# Stepwise substitution of a nanobody against Armadillo repeat-containing protein 8

Target sequence: MPTSASTHRPEDLLTRLRSANADADAKLKALREVKNQIIGNRTKKLSYIKLGAVPAVVSVLAATADDCSSVLVQSAAALGSFACGFEAGVQAVLRAGAFPHLLRLLSNSNGKVVSQLI

Starting nanobody (VHH) sequence: QVKLQESGGGLVQPGGSLRLSCASSVPISSFQFIGWYRQAPGKQRELVAGILRGFGSYYADSVKGRFTISRDDAKNTVFLQMNSLTTEDTAVYYCNALRIIRGRLYSYWGQGTQVTVSS

The two are predicted to dock like this:
């Protein structure tokens, strides 16, 4: 499927995640694309970390209502992908303040799905 | 059934140290989360430090640099080393663990151990 270069550019994806006005669908698509680019790719994980992607995902996680499960689950999945087998990713996720938000998701109706992703 | 038993609390002067222990009846590796909460009189229970599977150790801002969480997997025990204690650290400290079994979340709490920092 052809997409514009701006749609897949890391900076553009992060702009969407950082936007207070982006709707849930736009955030969901951006989260999925970030996750798809970093899976199995340490170079991309480092590039995204340097761009501030991890704090941006944590902010989405922190700001999203508990009943918006799709965005919450994909935020957790992206953070898990940053951390998977990658110590620098683990440290980035912790430094961004993700821990209380991940613990909250584990403890609510999202817990079953989130436990499998992280 | 999972049991968590805290120990190591007590009375200490400001600037002193204590080490809390949380002994578990199951391996620490079986938990998604294990950590320490505290509750001072008239205040809400707050997360102090914890270990989340896949993400390592977390510390509340009020204790960073002074408290260290650690684990001894052979002894099924988690520790909280508390240094440079102040009266603001006075609370009952609780060990808490979360475990997922067949997609269900189980939460386990110890009885609590009193820490009192007083001159």
């Amino acid at each position: 499927m052809p997409t514009s270069a701006s749609t897949h550019r890391p900076e553009d994806l992060l702009t969407r995640l950082r936007s207070a006005n982006a709707d849930a669908d736009a955030k969901l698509k951006a989260l999925r694309e970030v996750k798809n680019q970093i899976i199995g790719n340490r170079t991309k994980k480092l590039s995204y970390i340097k761009l501030g992607a991890v704090p941006a995902v944590v902010s989405v996680l922190a700001a999203t209502a508990d009943d918006c499960s799709s965005v919450l689950v994909q935020s957790a999945a992206a953070l898990g992908s940053f951390a998977c087998g990658f110590e620098a990713g683990v440290q980035a996720v912790l430094r961004a303040g993700a821990f209380p938000h991940l613990l909250r998701l584990l403890s609510n109706s999202n817990g079953k799905v989130v436990s499998q992703l992280i | 059934q999972v049991k968590l038993q805290e120990s190591g609390g007590g009375l200490v002067q400001p600037g002193g140290s204590l080490r809390l222990s949380c002994a578990s009846s199951v391996p620490i590796s079986s938990f998604q989360f294990i950590g320490w909460y505290r509750q001072a009189p008239g205040k809400q229970r707050e997360l102090v430090a914890g270990i989340l599977r896949g993400f390592g150790s977390y510390y509340a801002d009020s204790v960073k640099g002074r408290f260290t969480i650690s684990r001894d997997d052979a002894k099924n025990t988690v520790f909280l080393q508390m240094n440079s204690l102040t009266t603001e650290d006075t609370a009952v400290y609780y060990c808490n663990a979360l475990r997922i079994i067949r997609g269900r979340l189980y939460s386990y709490w110890g009885q609590g151990t009193q820490v009192t920092v007083s001159s």

The target was Armadillo repeat-containing protein 8 from rosids, possibly a single domain of it. The site was a mostly helical, largely hydrophobic surface between target Gly80 and Ile118. At the start, binder Phe33 (CDR1), Leu47 (framework), Leu52 and Tyr58 (both CDR2) gathered around target Phe99. Binder Phe55 (CDR2) lay against target Ala83, Val93, Leu102 and Ile118, while binder Leu105 (CDR3) met target Ser107.

Residues are numbered sequentially along each chain, not by an antibody scheme, and all substitutions were in the binder. Every structure and binding outcome described here was computed, not measured.

## 1. Glycine 50 to arginine and leucine 52 to tyrosine

Changing glycine 50 to arginine and leucine 52 to tyrosine, both in CDR2, was predicted to impair binding severely. Leu52 had rested on target Phe99 and Leu102, with Gly50 grazing the same phenylalanine. The variant could not be placed reliably, perhaps because the larger side chains crowded this patch, and the starting design was retained.

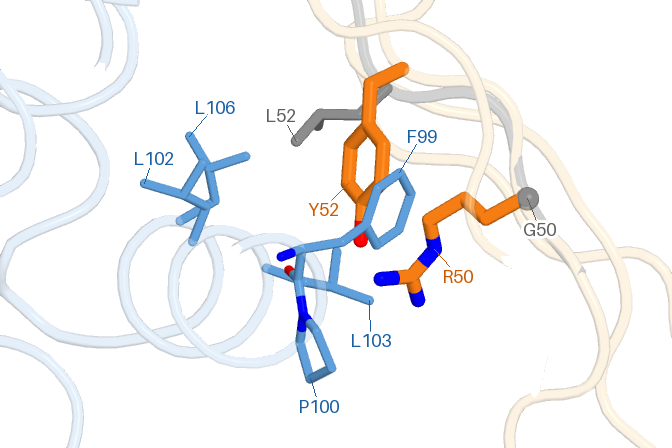
Leucine 52 to tyrosine and glycine 50 to arginine, overlaid on the earlier pose, with old side chains gray, new ones orange and target residues, including Phe99 and Leu102, blue. These views use one predicted model apiece and draw its polar contacts as dashes; a bond that most other predictions lack is treated as absent in the text.

## 2. Tyrosine 58 to valine

Substituting tyrosine 58 to valine gave a much poorer predicted binder. The tyrosine had covered target Phe99 and Pro100, and without it no dependable complex emerged. A short, branched valine probably could not replace the broad ring lying across them.

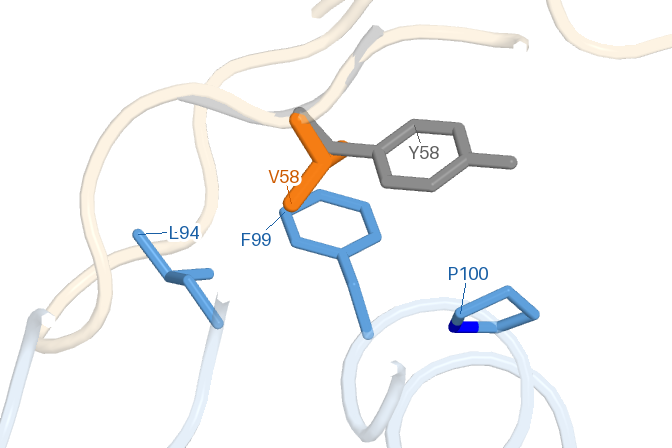
Tyrosine 58 to valine, overlaid on the earlier pose beside target Leu94, Phe99 and Pro100.

## 3. Phenylalanine 33 to valine and glycine 103 to tryptophan

Together, phenylalanine 33 to valine and glycine 103 to tryptophan were expected to hurt greatly. Phe33 had contacted target Phe99 and Leu103, whereas binder Gly103, in CDR3, only brushed target Lys112. The variant's placement was uncertain, and either the lost ring or the added bulk could have been responsible.

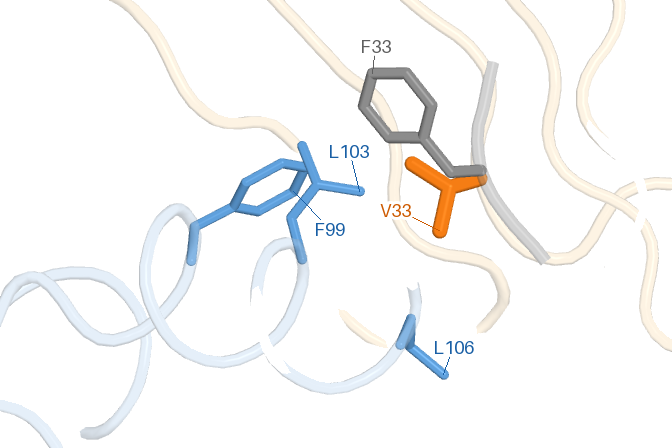
Phenylalanine 33 to valine, overlaid on the earlier pose near target Phe99, Leu103 and Leu106.

## 4. Glycine 54 to arginine and serine 57 to proline

The CDR2 substitutions glycine 54 to arginine and serine 57 to proline were predicted to improve binding greatly. Gly54 had scarcely reached target Ala83 and Val90, but Arg54 hydrogen-bonded to the backbone of target Leu117 and lay against Ile118. Binder Phe55 also gained contact with target Val90.

Pro57, like the serine, only skimmed target Leu94, although it may have stiffened the loop. The contributions were not separated, and both substitutions entered the best design so far.

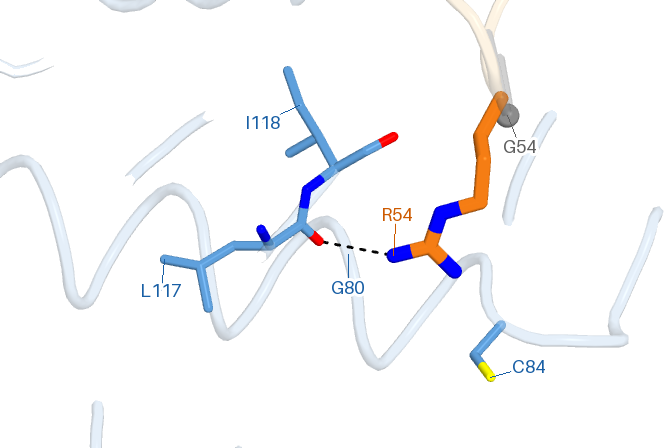
Glycine 54 to arginine, with target Gly80, Cys84, Leu117 and Ile118.

## 5. Leucine 98 to lysine and leucine 105 to threonine

In CDR3, leucine 98 to lysine and leucine 105 to threonine left predicted binding about the same. Residue 98 moved from target Leu106 to Leu103, and residue 105 exchanged packing against target Ser107 for a hydrogen bond to the Leu106 backbone. Binder Gln32 gained contact with target Leu106, and binder Gln32 and Arg54 bonded to the backbones of target Ser115 and Gln116, respectively. These additions brought no evident benefit, and the pair was not kept.

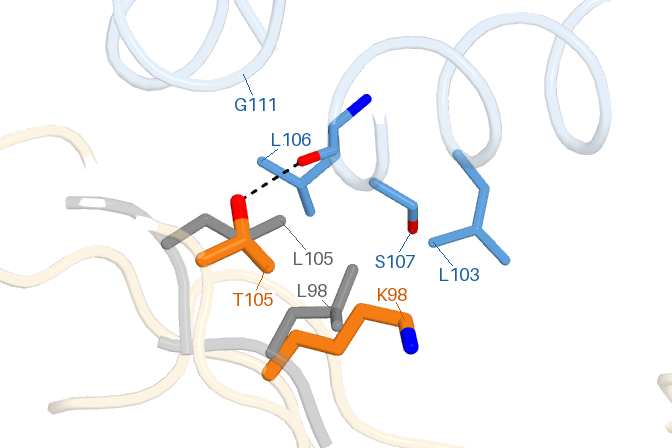
Leucine 105 to threonine and leucine 98 to lysine, with target Leu103, Leu106 and Ser107.

## 6. Leucine 105 to threonine

Alone, leucine 105 to threonine was expected neither to help nor to hurt. A hydrogen bond to the backbone of target Leu106 again replaced contact with Ser107. The exchange seemed roughly even, plausibly because a hydroxyl must give up water to form such a bond. Leu105 stayed.

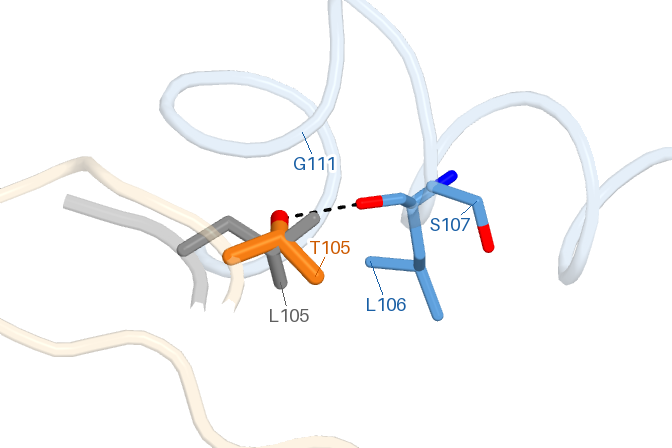
Leucine 105 to threonine, with target Leu106, Ser107 and Gly111.

## 7. Phenylalanine 33 to glycine and isoleucine 100 to methionine

With phenylalanine 33 to glycine and isoleucine 100 to methionine, the nanobody was a poorer predicted binder. Met100 in CDR3 preserved the contact with target Ser115, but Gly33 made no stable contact in place of those with target Phe99 and Leu103.

The binder shifted, with its Leu47 sliding from target Phe99 to Pro100 and its Tyr37 hydrogen-bonding to target Ser107. Binder Gln32 lost target Ser115, and binder Phe55 lost target Ala83. This suggested that the Phe33 ring helped to set the orientation.

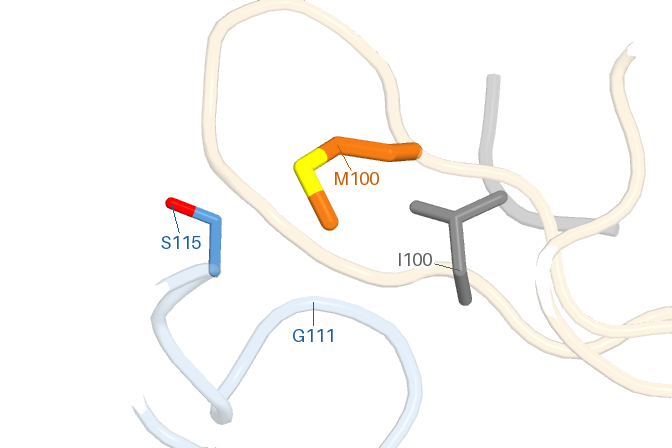
Isoleucine 100 to methionine, with target Gly111 and Ser115.

## 8. Arginine 54 to leucine and isoleucine 100 to leucine

Arginine 54 to leucine, combined with isoleucine 100 to leucine, made little difference to predicted binding. Leu54 still lay against target Ile118, and a main-chain hydrogen bond to that residue replaced the bond to Leu117. Binder Arg53 also reached target Ile118, while Leu100 drew back from target Ser115 and binder Leu105 left target Ser107. A positive charge at position 54 thus appeared dispensable, though neither substitution was adopted.

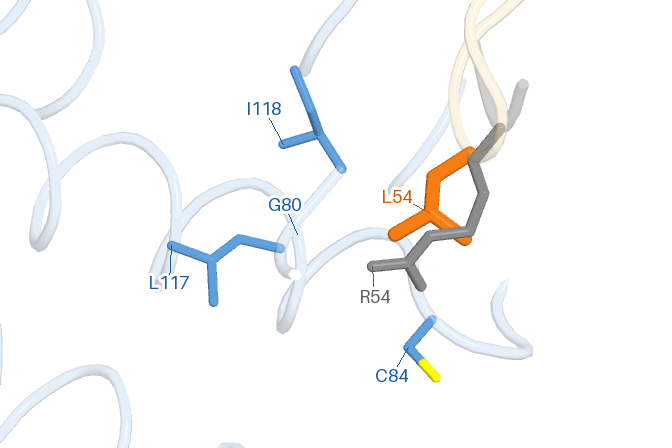
Arginine 54 to leucine, with target Gly80, Cys84, Leu117 and Ile118.

## 9. Phenylalanine 55 to leucine and leucine 98 to proline

Changing phenylalanine 55 to leucine and leucine 98 to proline was expected to hurt badly. Phe55 had occupied a broad hydrophobic patch including target Val90, Val93 and Leu102, and Leu98 had touched target Leu106. No trustworthy arrangement was found for the variant. Proline may have distorted the base of CDR3, but its effect was not isolated.

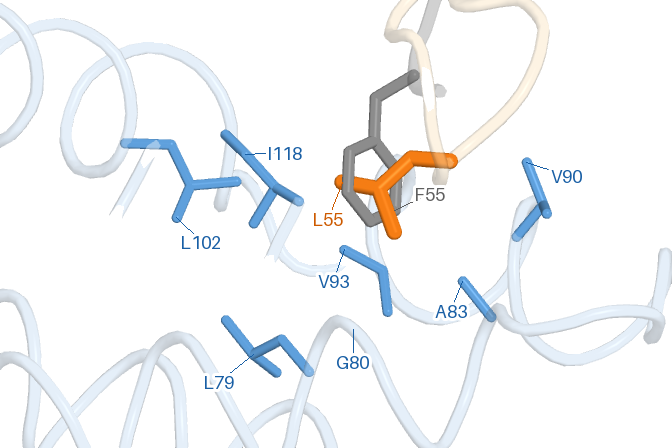
Phenylalanine 55 to leucine, with target Ala83, Val90, Val93, Leu102 and Ile118.

## 10. Phenylalanine 33 to serine and arginine 54 to glutamate

This step paired phenylalanine 33 to serine with arginine 54 to glutamate and produced a far poorer predicted binder. It removed the ring on target Phe99 and Leu103 and reversed the charge beside target Leu117 and Ile118, and no reliable complex resulted. Small, polar serine was probably ill-suited to the hydrophobic patch, although glutamate may also have contributed.

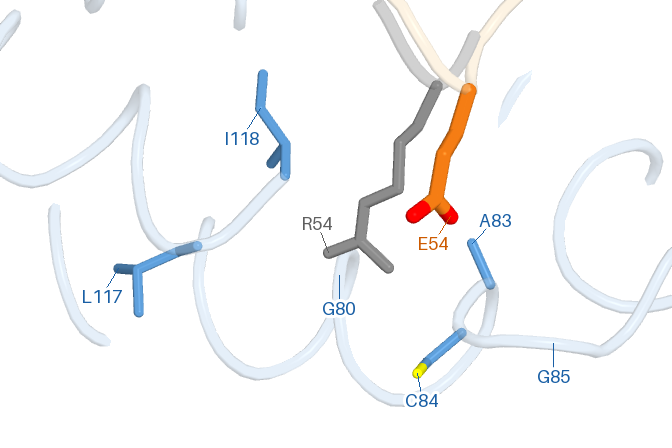
Arginine 54 to glutamate, with target Ala83, Cys84, Leu117 and Ile118.

## 11. Phenylalanine 33 to tyrosine and leucine 105 to phenylalanine

Phenylalanine 33 to tyrosine and leucine 105 to phenylalanine were jointly predicted to impair binding. Tyr33 kept the contacts with target Phe99 and Leu103. Residue 105 moved from target Ser107 to Leu106 and Gly111, and binder Leu52 also reached target Leu106. The contacts did not explain the decline, though burying the tyrosine hydroxyl was one possible cost.

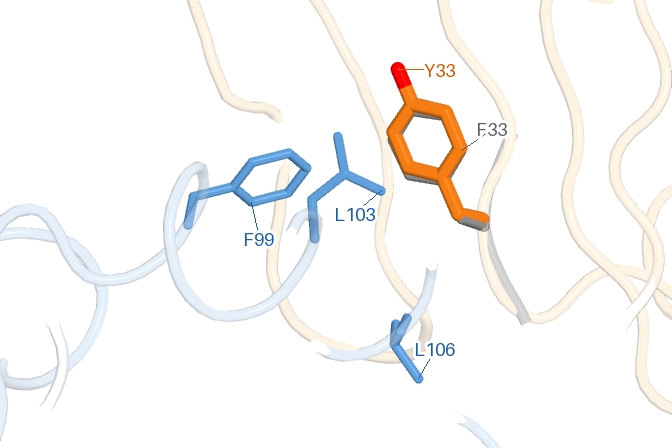
Phenylalanine 33 to tyrosine, with target Phe99, Leu103 and Leu106.

## 12. Phenylalanine 55 to valine

Substituting phenylalanine 55 to valine gave a better predicted binder. The ring had touched target Ala83, Val90, Val93, Phe99, Leu102 and Ile118, whereas valine met only Val93 and Leu94. However, binder Arg53 gained a main-chain hydrogen bond with target Ile118, Arg54 settled against target Leu117, and Gln32 reached target Leu106. The smaller side chain may have let CDR2 seat more closely, and it was carried forward.

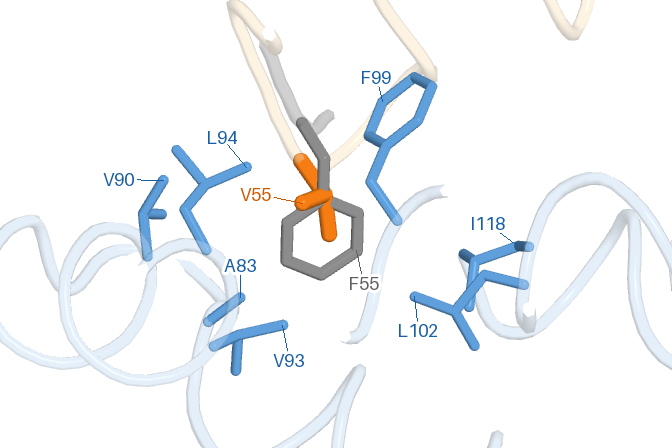
Phenylalanine 55 to valine, with target Val93, Leu94, Leu102 and Ile118.

## 13. Phenylalanine 33 to leucine and glycine 50 to glutamate

The combination of phenylalanine 33 to leucine and glycine 50 to glutamate was predicted to impair binding sharply. Both original residues had bordered target Phe99, the glycine only marginally, and the variant had no well-defined position. As in step 1, a charged side chain at position 50 may have been hard to accommodate, but in each case another contact residue had changed too.

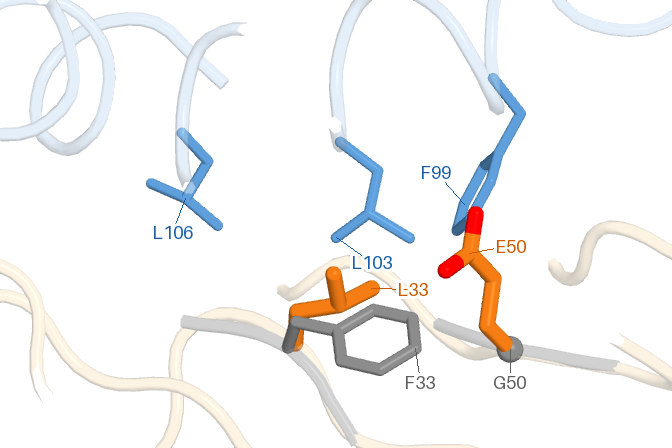
Phenylalanine 33 to leucine and glycine 50 to glutamate, overlaid on the earlier pose near target Phe99, Leu103 and Leu106.

## 14. Glutamine 32 to asparagine and leucine 98 to lysine

Together, glutamine 32 to asparagine and leucine 98 to lysine were expected to help. The shorter Asn32, in CDR1, stayed on target Leu106 but gave up Ser115. Residue 98 moved from target Leu106 to Leu103, presumably using the hydrocarbon portion of the lysine.

Lys98 had shown no advantage in step 5, so the gain may have depended on Asn32 or on the Val55 background. Both substitutions joined the best design so far.

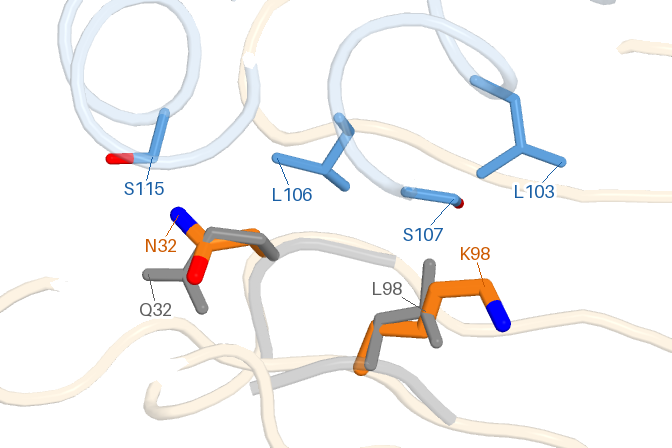
Leucine 98 to lysine and glutamine 32 to asparagine, with target Leu103, Leu106 and Ser115.

## 15. Phenylalanine 33 to methionine and leucine 105 to threonine

Phenylalanine 33 to methionine with leucine 105 to threonine yielded a much poorer predicted binder. Met33 retained target Leu103 but lost Phe99, while Thr105 again traded target Ser107 for a bond to the Leu106 backbone. Because the threonine alone had been neutral in an earlier background, losing the aromatic contact was the likelier cause.

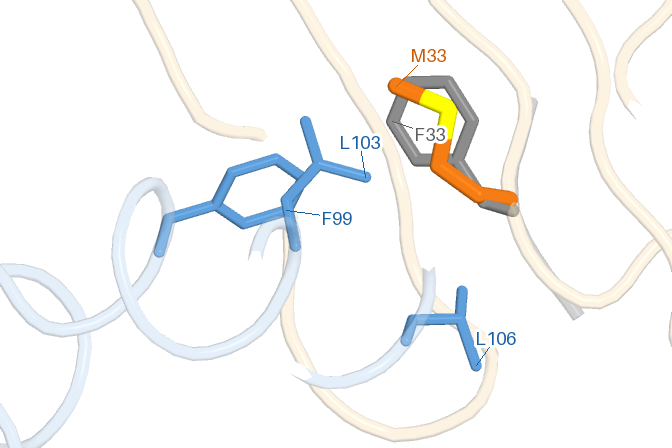
Phenylalanine 33 to methionine, with target Phe99, Leu103 and Leu106.

## 16. Leucine 52 to isoleucine and tyrosine 58 to leucine

Changing leucine 52 to isoleucine and tyrosine 58 to leucine was expected to hurt severely. Leu52 had contacted target Phe99, Leu102 and Ile118, and Tyr58 had covered target Phe99 and Pro100. The variant could not be positioned with confidence. Read alongside step 2, this suggested that hydrophobicity was insufficient here without a matching shape.

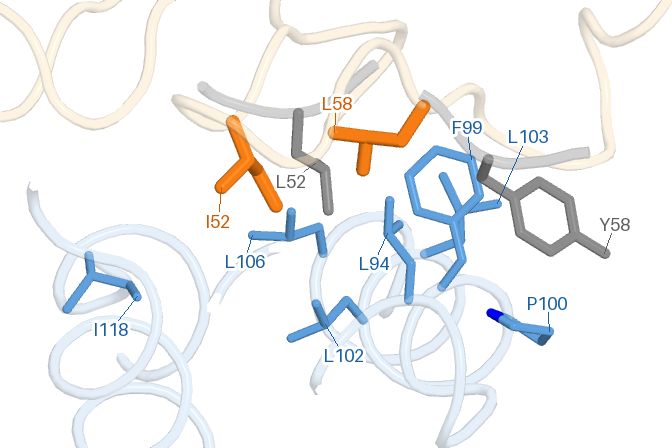
Leucine 52 to isoleucine and tyrosine 58 to leucine, with target Phe99, Pro100, Leu102 and Ile118.

## The final design and the preferences of the site

The best design overall came from step 14 and carried Asn32, Arg54, Val55, Pro57 and Lys98. It was a far better predicted binder than the starting nanobody, with a confidently modelled interface.

Final sequence: QVKLQESGGGLVQPGGSLRLSCASSVPISSFNFIGWYRQAPGKQRELVAGILRRVGPYYADSVKGRFTISRDDAKNTVFLQMNSLTTEDTAVYYCNAKRIIRGRLYSYWGQGTQVTVSS

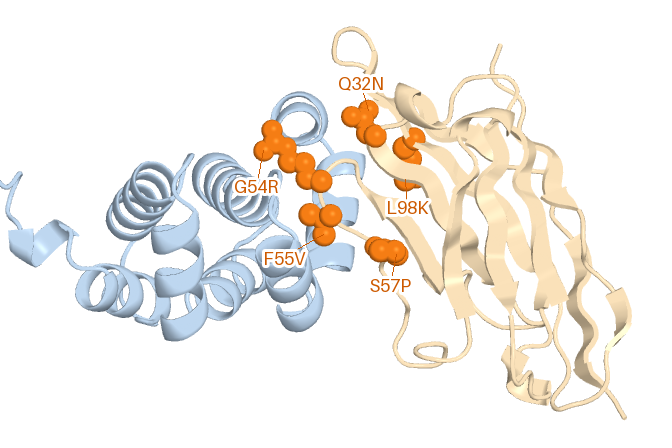
The whole final complex, with the target pale blue, the binder pale orange and side chains that differ from the start as orange spheres.

The predictions favored a hydrophobic cluster of binder Phe33, Leu47, Leu52 and Tyr58 around target Phe99. Support for a ring at position 58 included a lone substitution. Every replacement of Phe33, Leu52 or Gly50 also fared worse, although always alongside another change.

In CDR2, they favored a compact valine at position 55 against target Val93 and Leu94, the Arg54 and Pro57 pair, and main-chain hydrogen bonds from binder residues 53 and 54 to target Ile118. Elsewhere they favored Asn32 with Lys98, against target Leu106 and Leu103, while binder Ile100 covered target Leu106, Gly111, Lys112 and Ser115. Binder position 54 tolerated leucine, and position 105 tolerated threonine.

The predictions argued against removing the rings at binder positions 33 and 58 and, less certainly, against large charged residues at 50 or proline at 98. Additional contacts alone did not reliably make a better predicted binder.